Antibody recognition of a halobacterial DUF433 protein

The target is a DUF433 domain-containing protein from Halobacteria, and the sequence used here may represent a single domain of it.

Target sequence: MPVVKTDDVLGGDPRLEGRRVSVLHVAELVRTGYSPAYVADQFALSLAEVHEAMAYYYDNPDEMDALRERDAEVEEELRDRSNAPTKPA

The binder is an antibody Fv, made of heavy-chain (HC) and light-chain (LC) variable domains.

Starting design: VH: EVQLVQSGAEVKKPGESLKISCKGSGYTFTKYFIGWVRQMPGKGLEWMGMILAGALLTYYSEKFKVQVTISADKSISTAYLQWSSLKASDTAMYYCARNRPGRPFVYAYWGQGTLVTVSS VL: DIVMTQTPLSLSVTPGQPASISCRSSQSLQDSNDNNFLHWYLQKPGQSPQLLIYEASNRASGVPDRFSGSGSGTDFTLKISRVEAEDVGVYYCMQTMYSIRTFGQGTKVEIK

The predicted pose of the binder on its target:
Amino acid sequence: MPVVKTDDVLGGDPRLEGRRVSVLHVAELVRTGYSPAYVADQFALSLAEVHEAMAYYYDNPDEMDALRERDAEVEEELRDRSNAPTKPA
Amino acid sequence: EVQLVQSGAEVKKPGESLKISCKGSGYTFTKYFIGWVRQMPGKGLEWMGMILAGALLTYYSEKFKVQVTISADKSISTAYLQWSSLKASDTAMYYCARNRPGRPFVYAYWGQGTLVTVSS
Amino acid sequence: DIVMTQTPLSLSVTPGQPASISCRSSQSLQDSNDNNFLHWYLQKPGQSPQLLIYEASNRASGVPDRFSGSGSGTDFTLKISRVEAEDVGVYYCMQTMYSIRTFGQGTKVEIK
């Protein structure tokens, strides 16, 4: 199976086997209008690998939503710290 | 707000090593690319390479592939550009930049630049 | 190798007048989905570059509507409908169609 998870790579997020770019990195580009061939060229992936990432993305919508939600919660925390008053003292 | 703060200016001699930094704040550092752009004195902009910090995944311009190393430390939200042996021709301003959401090669946020001067 | 050619290399403009900068590439910057991977940046004197236009015609956040981009394939244009003093600097086009990302040589815009 070309999609794998490894704890110390992208925090265990799904990625293509032998690659360090995530399924979401690939899928968000294709979903928002980039051609699969362009994405393949830019990340040094085969076209088949791009299509495998898209297949995983569409087959696992709850997992993809959960990953987005986790990332949104982390960004919200970072914005809150960035907007906090200056350092104490 | 998204900020990229680069390390201060450097004055070095040929043959010395150097590592300059770009610290990101106000966003999820691991989700975005940081690109590096060189501007030699009086010259235009040159794309050097980029890193996806969450994966430590790097892409290099062929011109710079053997000249520099791009890296990151996720724990401190910092990307690095590094030379093992500087040359006088490395004298330039170096910018880091973060991509626009959903557009990995479109740089919407830029650091203030790090001037590197290499002279004997 | 992708050659990015900007014309003119230098431009002196009376305030309030229009300006137009051309960017031409040696190969098409258009993918099979009709995306054009050509972007425009402004570097004001003493400042970092800033994004103006991405993918030929999309204004970046906060960029005034007097800036517009057009073109496709190999020929692209940045227009400033009414040049203001704050518009001085060097304008760069950048291609990201190919894995070797390339800037144009820059167009310096000055107020006359």

Numbering is sequential along each chain, and residues without an HC or LC label belong to the target. The site combines an aromatic patch (Tyr34, Tyr38, Phe43) with the polar groups of Ser35 and Gln42. It extends to the loop residues Leu10 and Arg20 and to a helical stretch bearing Asp71 and Glu75. All structures and binding outcomes here are computed, and none has been measured in the laboratory. Each variant is made from the working design, the best so far, and compared with it.

1. Mutating LC phenylalanine 37 to leucine in CDR-L1 and LC threonine 96 to tyrosine in CDR-L3 gives a variant that ranks lower than the starting design. Originally, LC Phe37 rests against Tyr34 and Tyr38, and the LC Thr96 backbone hydrogen-bonds to Tyr38. The variant cannot be placed reliably on the target. Lost aromatic packing or crowding by the new tyrosine could be responsible, and neither mutation is kept.

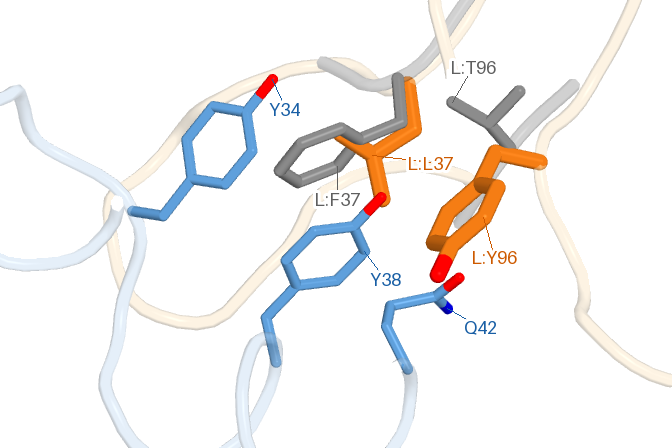
LC phenylalanine 37 to leucine and LC threonine 96 to tyrosine, with old side chains in gray, new ones in orange, and target Tyr34, Tyr38 and Gln42 in blue. The close-ups each come from a single predicted structure, whose polar contacts are dashed; a bond that most other predictions lack is treated as absent in the text.

2. HC proline 101 to tyrosine, in CDR-H3, is predicted to improve binding. The proline has no lasting contact, whereas the tyrosine lies against Glu28 and Leu78, plausibly covering surface that the smaller residue cannot reach. The binder shifts, bringing HC Lys31 against Leu10 and HC Arg100 into a salt bridge with Glu77. This variant becomes the working design.

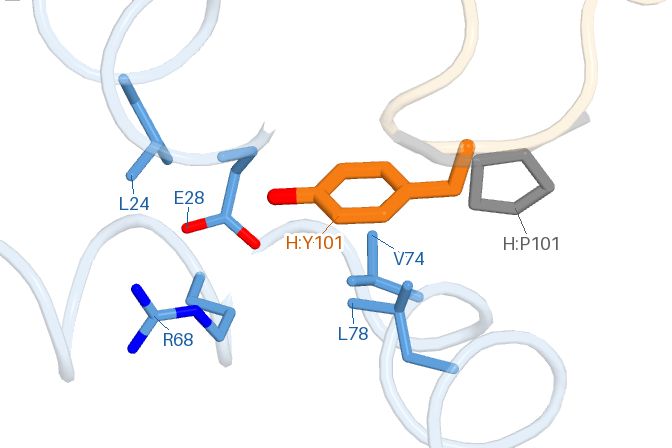
HC proline 101 to tyrosine, with target Leu24, Glu28, Arg68, Val74 and Leu78.

3. Changing HC arginine 103 to tyrosine, also in CDR-H3, has a negative predicted effect. The arginine hydrogen-bonds to Thr32 and Tyr34 and lies against the latter, while the tyrosine only grazes Tyr34. The HC Arg100 salt bridge and the bond from LC Asp31 to the Ser35 backbone also disappear. The arginine stays, its bonds apparently outweighing any repulsion from nearby Arg81.

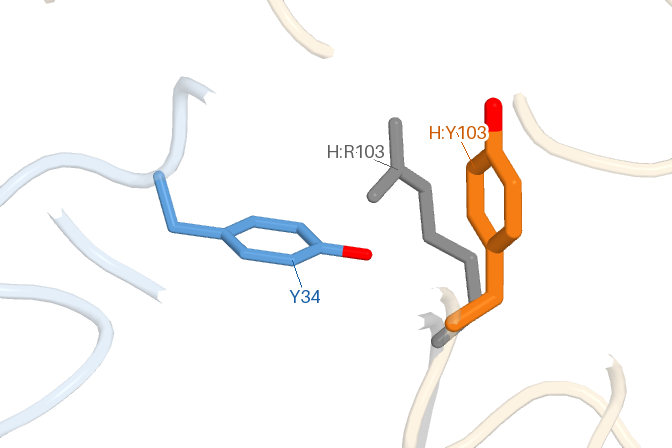
HC arginine 103 to tyrosine, with target Tyr34.

4. With HC phenylalanine 105 mutated to valine in CDR-H3, the variant scores far below the working design and is set aside. The phenyl ring sits against Gln42, and without it no dependable binding arrangement emerges. A short, branched side chain probably cannot replace the ring's broad contact surface.

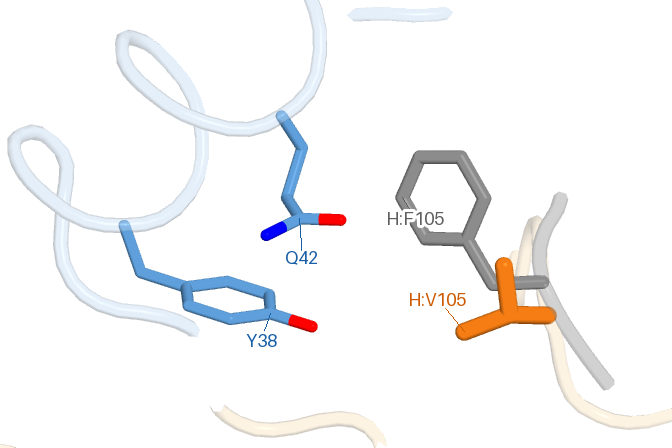
HC phenylalanine 105 to valine, beside target Tyr38 and Gln42.

5. The modelled interface deteriorates on mutating HC glycine 54 to arginine in CDR-H2. Glycine makes a backbone-to-backbone hydrogen bond with Leu10. Arginine instead leans on Leu10 and pairs with Asp13, but comes close to the positive charge of Arg70. The binder moves, and HC Lys31 loses its contacts with Leu10, Asp13 and His25. The arginine seems to take over existing partners while adding repulsion, and it is not kept.

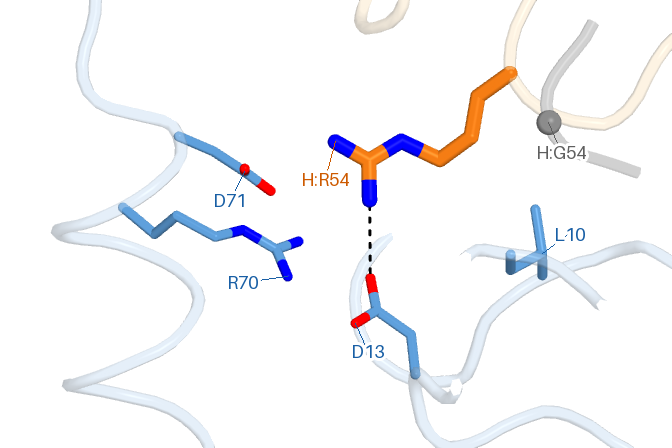
HC glycine 54 to arginine, with target Leu10, Asp13, Arg70 and Asp71.

6. HC proline 104 to phenylalanine in CDR-H3, combined with LC threonine 96 to tyrosine, ranks far lower. The proline fits against Leu29 and Phe43, and the threonine backbone bonds to Tyr38. With both enlarged, the binder's placement becomes uncertain. Crowding is plausible, though it cannot be assigned to either position, and both mutations are dropped.

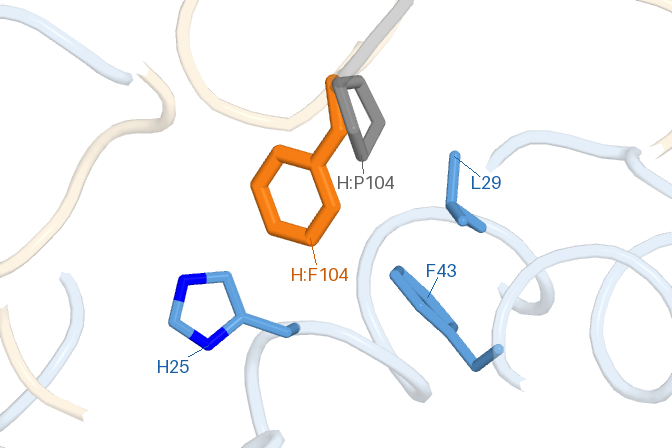
HC proline 104 to phenylalanine, with target His25, Leu29 and Phe43.

7. LC tyrosine 98 to phenylalanine, in CDR-L3, leaves predicted binding about the same. Either ring only brushes Gln42, suggesting that the hydroxyl contributes little. The HC Leu56 backbone gains a hydrogen bond to Arg20 without evident benefit, and the working design is unchanged.

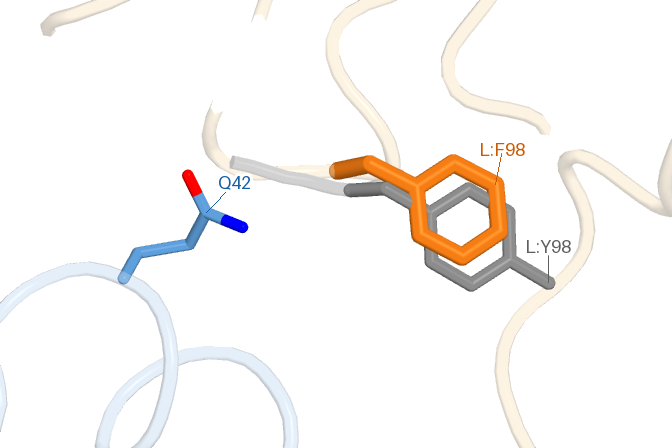
LC tyrosine 98 to phenylalanine, beside target Gln42.

8. Together, HC arginine 103 to phenylalanine and LC aspartate 31 to tryptophan, in CDR-L1, are predicted to impair binding severely. The arginine hydrogen-bonds to Thr32 and Tyr34, and the aspartate to both the backbone and side chain of Ser35. Neither aromatic replacement is likely to reproduce these bonds, although the modelled complex is too uncertain to show what they do. The pair is discarded.

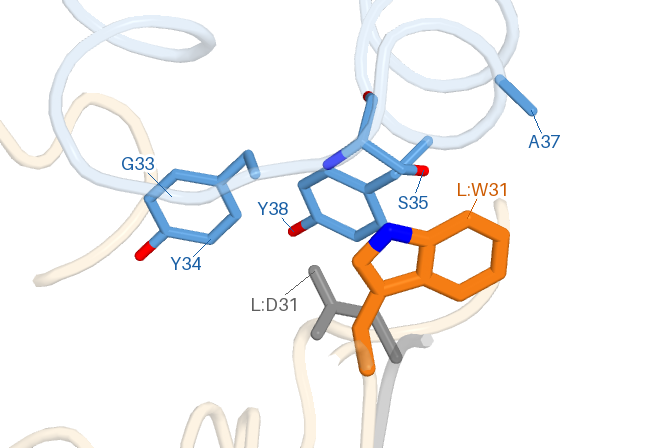
LC aspartate 31 to tryptophan, with target Gly33, Tyr34, Ser35, Ala37 and Tyr38.

9. A variant combining HC arginine 100 to glycine in CDR-H3 with LC serine 99 to threonine in CDR-L3 scores above the working design. Glycine gives up the arginine's salt bridge, hydrogen bond and packing with Glu77, while threonine hydrogen-bonds to Gln42, which serine scarcely reaches. As the binder repositions, HC Glu1 bonds through its backbone to Ser82, HC Thr28 bonds to Glu75, and HC Leu52 meets Phe43. HC Lys31 releases Leu10, Asp13 and His25. The gain may reflect the new Gln42 bond, a more flexible CDR-H3, or both. Both mutations are carried forward.

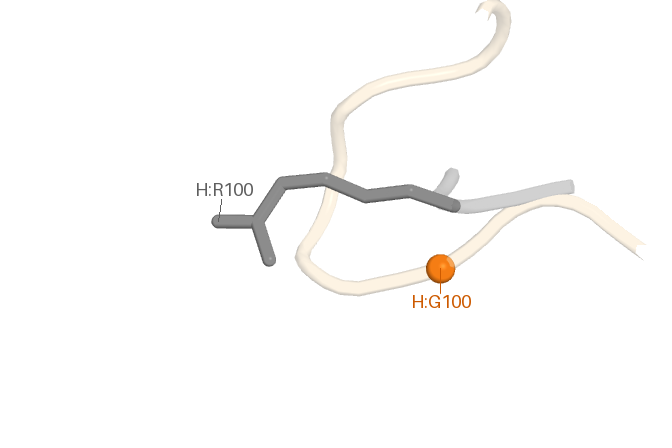
HC arginine 100 to glycine, with no target residue near enough to be drawn.

10. LC threonine 96 to serine ranks about level with the working design. The hydrogen bond to Tyr38 comes from the binder's backbone and persists. Threonine's methyl group therefore appears dispensable, but with nothing gained, threonine stays.

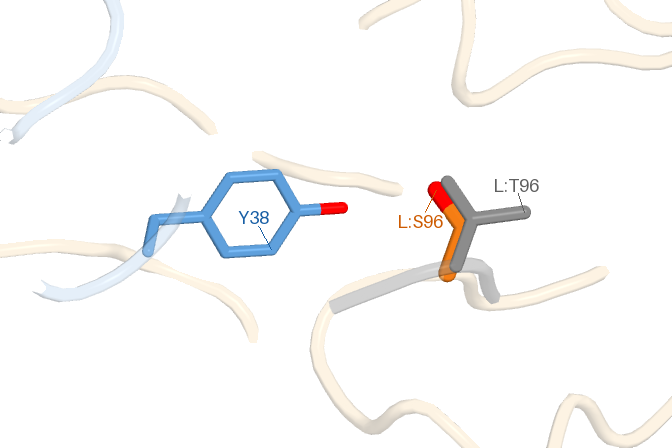
LC threonine 96 to serine, beside target Tyr38.

11. For HC arginine 103 to valine together with LC threonine 96 to tyrosine, the predicted effect is negative. Valine loses the arginine's hydrogen bond to Tyr34 and only skims Arg79. The new tyrosine keeps the backbone bond to Tyr38 and adds packing and a hydrogen bond with Tyr34. The binder shifts, gaining contacts that include a salt bridge from HC Arg98 to Glu75, but losing hydrogen bonds to Ser82, Glu75 and the Ser35 backbone. The additions apparently fail to repay the losses, and neither mutation is retained.

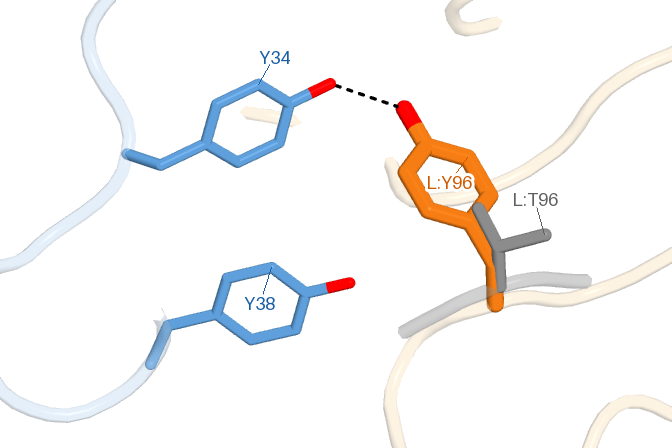
LC threonine 96 to tyrosine, with target Tyr34 and Tyr38.

12. Mutating HC arginine 103 to tryptophan and HC phenylalanine 105 to serine yields a variant that scores far below the working design. Beforehand, the arginine bonds to Tyr34, and the phenylalanine nestles among Tyr34, Tyr38, Gln42 and Phe43. Afterwards, no trustworthy placement is found, and the variant is dropped. The result agrees with variants 3 and 4, where replacing either residue alone is unfavorable.

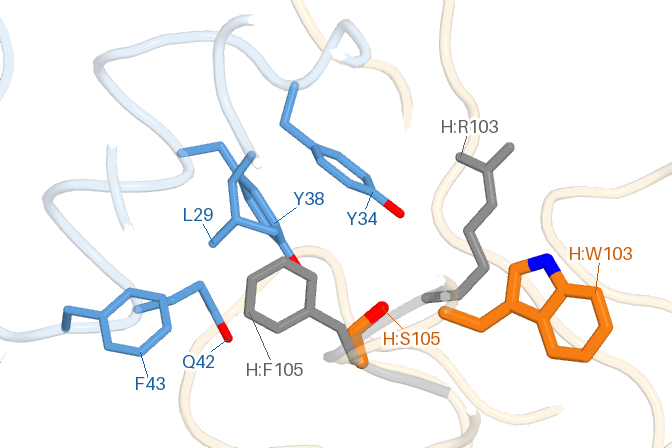
HC arginine 103 to tryptophan and HC phenylalanine 105 to serine, with target Leu29, Tyr34, Tyr38, Gln42 and Phe43.

13. With HC glycine 26 to alanine in CDR-H1 and LC aspartate 31 to leucine, the modelled interface deteriorates sharply. The glycine lightly touches Glu75, Leu78, Arg79 and Ser82, whereas alanine holds no consistent contact. Leucine still lies against Ser35 but cannot make the aspartate's hydrogen bonds. LC Asn33 also loses its hold on Gly33 and Ser35, and HC Glu1 its bond to Ser82. Disruption of the CDR-L1 polar network is a likely cause, though the alanine may contribute. Neither is kept.

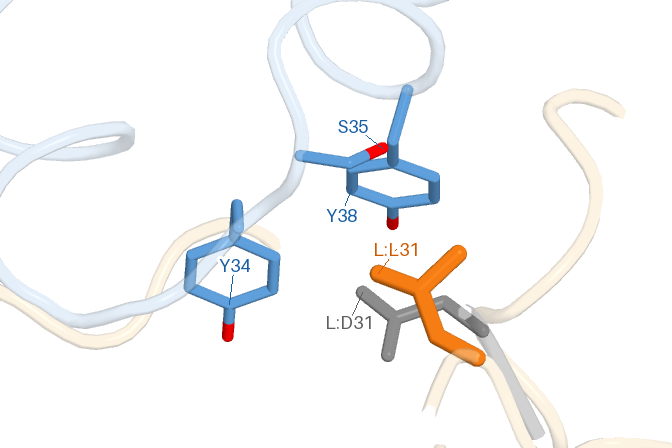
LC aspartate 31 to leucine, with target Tyr34, Ser35 and Tyr38.

14. HC threonine 28 to histidine in CDR-H1, paired with LC asparagine 33 to threonine in CDR-L1, ranks lower. Histidine preserves the backbone hydrogen bond to Glu75 but loses the side-chain one. LC Thr33 maintains the contacts with Gly33 and Ser35, yet LC Asp31 loses its bond to the Ser35 backbone and LC Met97 leaves Tyr38. New HC framework contacts with Ala84 and Thr86 seem not to compensate, and the working design stands.

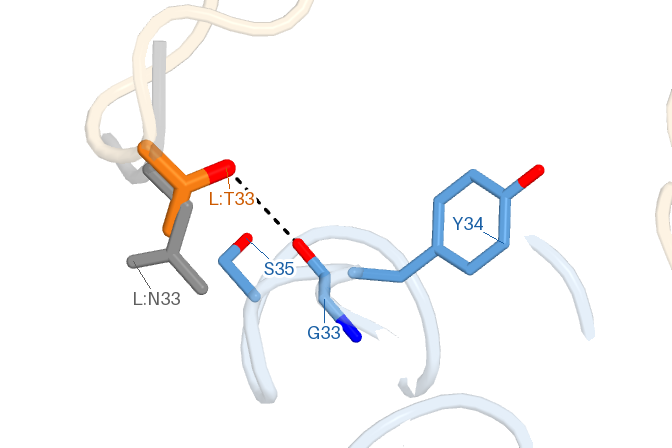
LC asparagine 33 to threonine, with target Gly33, Tyr34 and Ser35.

15. LC aspartate 31 to histidine is predicted to impair binding. Histidine bonds to the Ser35 side chain and rests against Tyr38, but no longer engages the Ser35 backbone. Nearby LC contacts with Gly33, Tyr34 and Ser35 lapse, while HC Thr28 and HC Lys31 gain contacts with Glu75. This single mutation suggests that a compact carboxylate, able to accept bonds from both a backbone amide and a hydroxyl, suits this loop better. The aspartate remains.

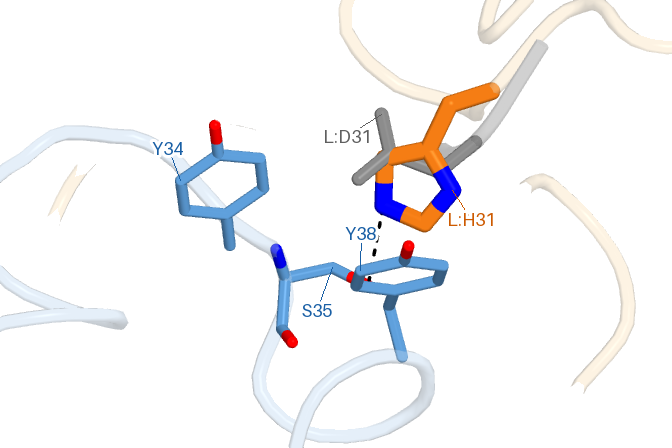
LC aspartate 31 to histidine, with target Tyr34, Ser35 and Tyr38.

16. The predicted effect of HC alanine 108 to valine, in CDR-H3, is roughly neutral. Neither residue makes a sustained contact with the target, so the extra bulk presumably has nothing to engage. Alanine is retained.

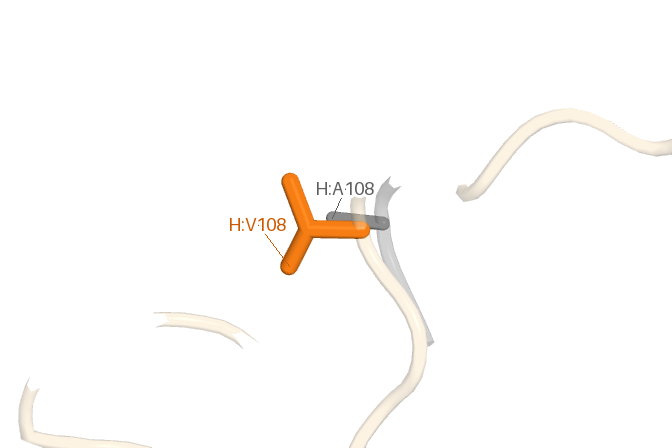
HC alanine 108 to valine, with no target residue within drawing distance.

17. Combining HC glycine 54 to glutamate with LC tyrosine 98 to arginine gives a variant that ranks far higher. The glycine by now has only a glancing contact with Arg20, whereas glutamate lies against Leu10 and bonds to Arg20 through its own backbone. LC Arg98, like the tyrosine, merely brushes Gln42. HC Tyr101 gains a backbone bond to His25 and packing with Glu28, and HC Thr28 settles against Glu75, while LC Met97 leaves Tyr38. A negative charge may suit the surroundings of Arg20 and Arg70 better than the positive one of variant 5, but no salt bridge appears and neither mutation is tested alone. Both enter the working design.

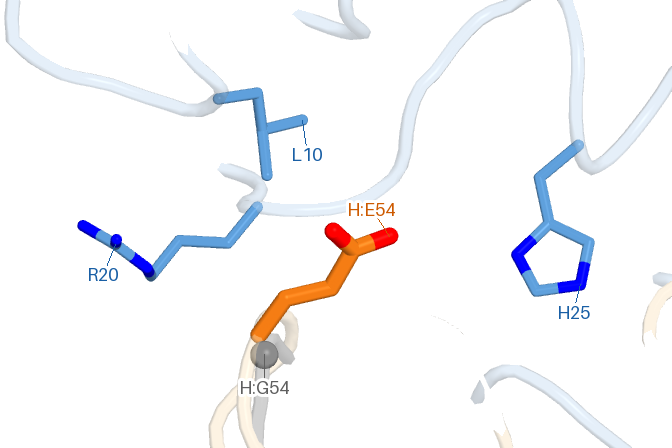
HC glycine 54 to glutamate, with target Leu10, Arg20 and His25.

18. LC threonine 96 to valine scores far below the working design and is not adopted. The backbone bond to Tyr38 survives, so the local contact does not explain the result. Farther away, HC Tyr101 loses its bonds to His25 and its packing with Glu28, although HC Glu54 gains a bond to His25 and LC Thr99 closes against Gln42. Since valine resembles threonine in shape and serine is tolerated, a small hydroxyl-bearing side chain may help to organize the binding loops.

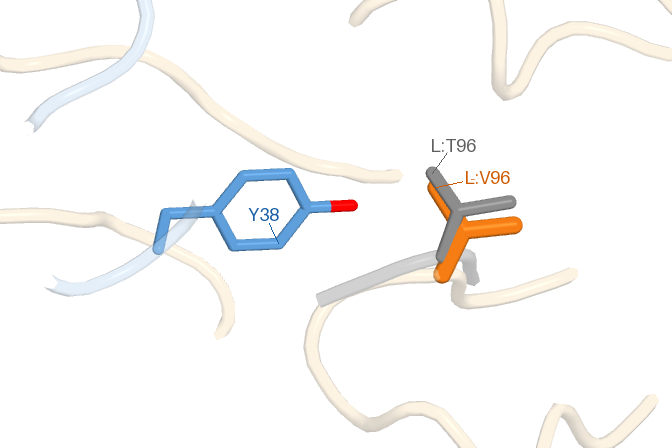
LC threonine 96 to valine, beside target Tyr38.

The best design overall is variant 17, which ranks far higher than the start and has a confidently modelled interface. Its new residues are HC Glu54, HC Gly100, HC Tyr101, LC Arg98 and LC Thr99.

Final design: VH: EVQLVQSGAEVKKPGESLKISCKGSGYTFTKYFIGWVRQMPGKGLEWMGMILAEALLTYYSEKFKVQVTISADKSISTAYLQWSSLKASDTAMYYCARNGYGRPFVYAYWGQGTLVTVSS VL: DIVMTQTPLSLSVTPGQPASISCRSSQSLQDSNDNNFLHWYLQKPGQSPQLLIYEASNRASGVPDRFSGSGSGTDFTLKISRVEAEDVGVYYCMQTMRTIRTFGQGTKVEIK

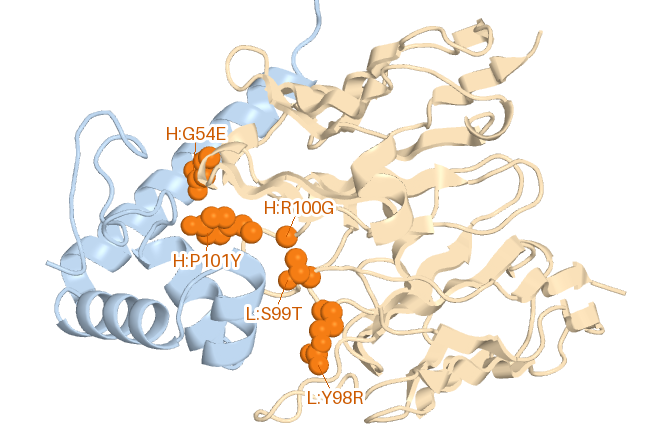
The whole final complex, with the target in pale blue, the binder in pale orange, and side chains that differ from the start as orange spheres.

Against this target, the predictions favor aromatic packing bordered by well-placed hydrogen bonds. In CDR-H3, they favor phenylalanine at HC 105 among Leu29, Tyr34, Tyr38, Gln42 and Phe43, tyrosine at HC 101 against His25 and Glu28, and the long hydrogen-bond donor arginine at HC 103 beside Thr32 and Tyr34. In the light chain, they favor aspartate at LC 31 to hold Ser35, and threonine or serine at LC 96 beside Tyr38. LC Phe37 against the target's tyrosines and HC Thr28 at Glu75 also appear worth keeping, though each is changed only alongside another residue. Likewise, HC Gly100 with LC Thr99, and HC Glu54 with LC Arg98, are supported only as pairs.

The predictions disfavor small side chains at HC 105, aromatic or nonpolar replacements at HC 103 and LC 31, arginine at HC 54, and valine at LC 96. Every combination containing tyrosine at LC 96 also ranks lower, including the one that enlarges HC Pro104. New contacts alone do not ensure better predicted binding, particularly when they come at the expense of hydrogen bonds to the target's Thr32 to Ser35 segment.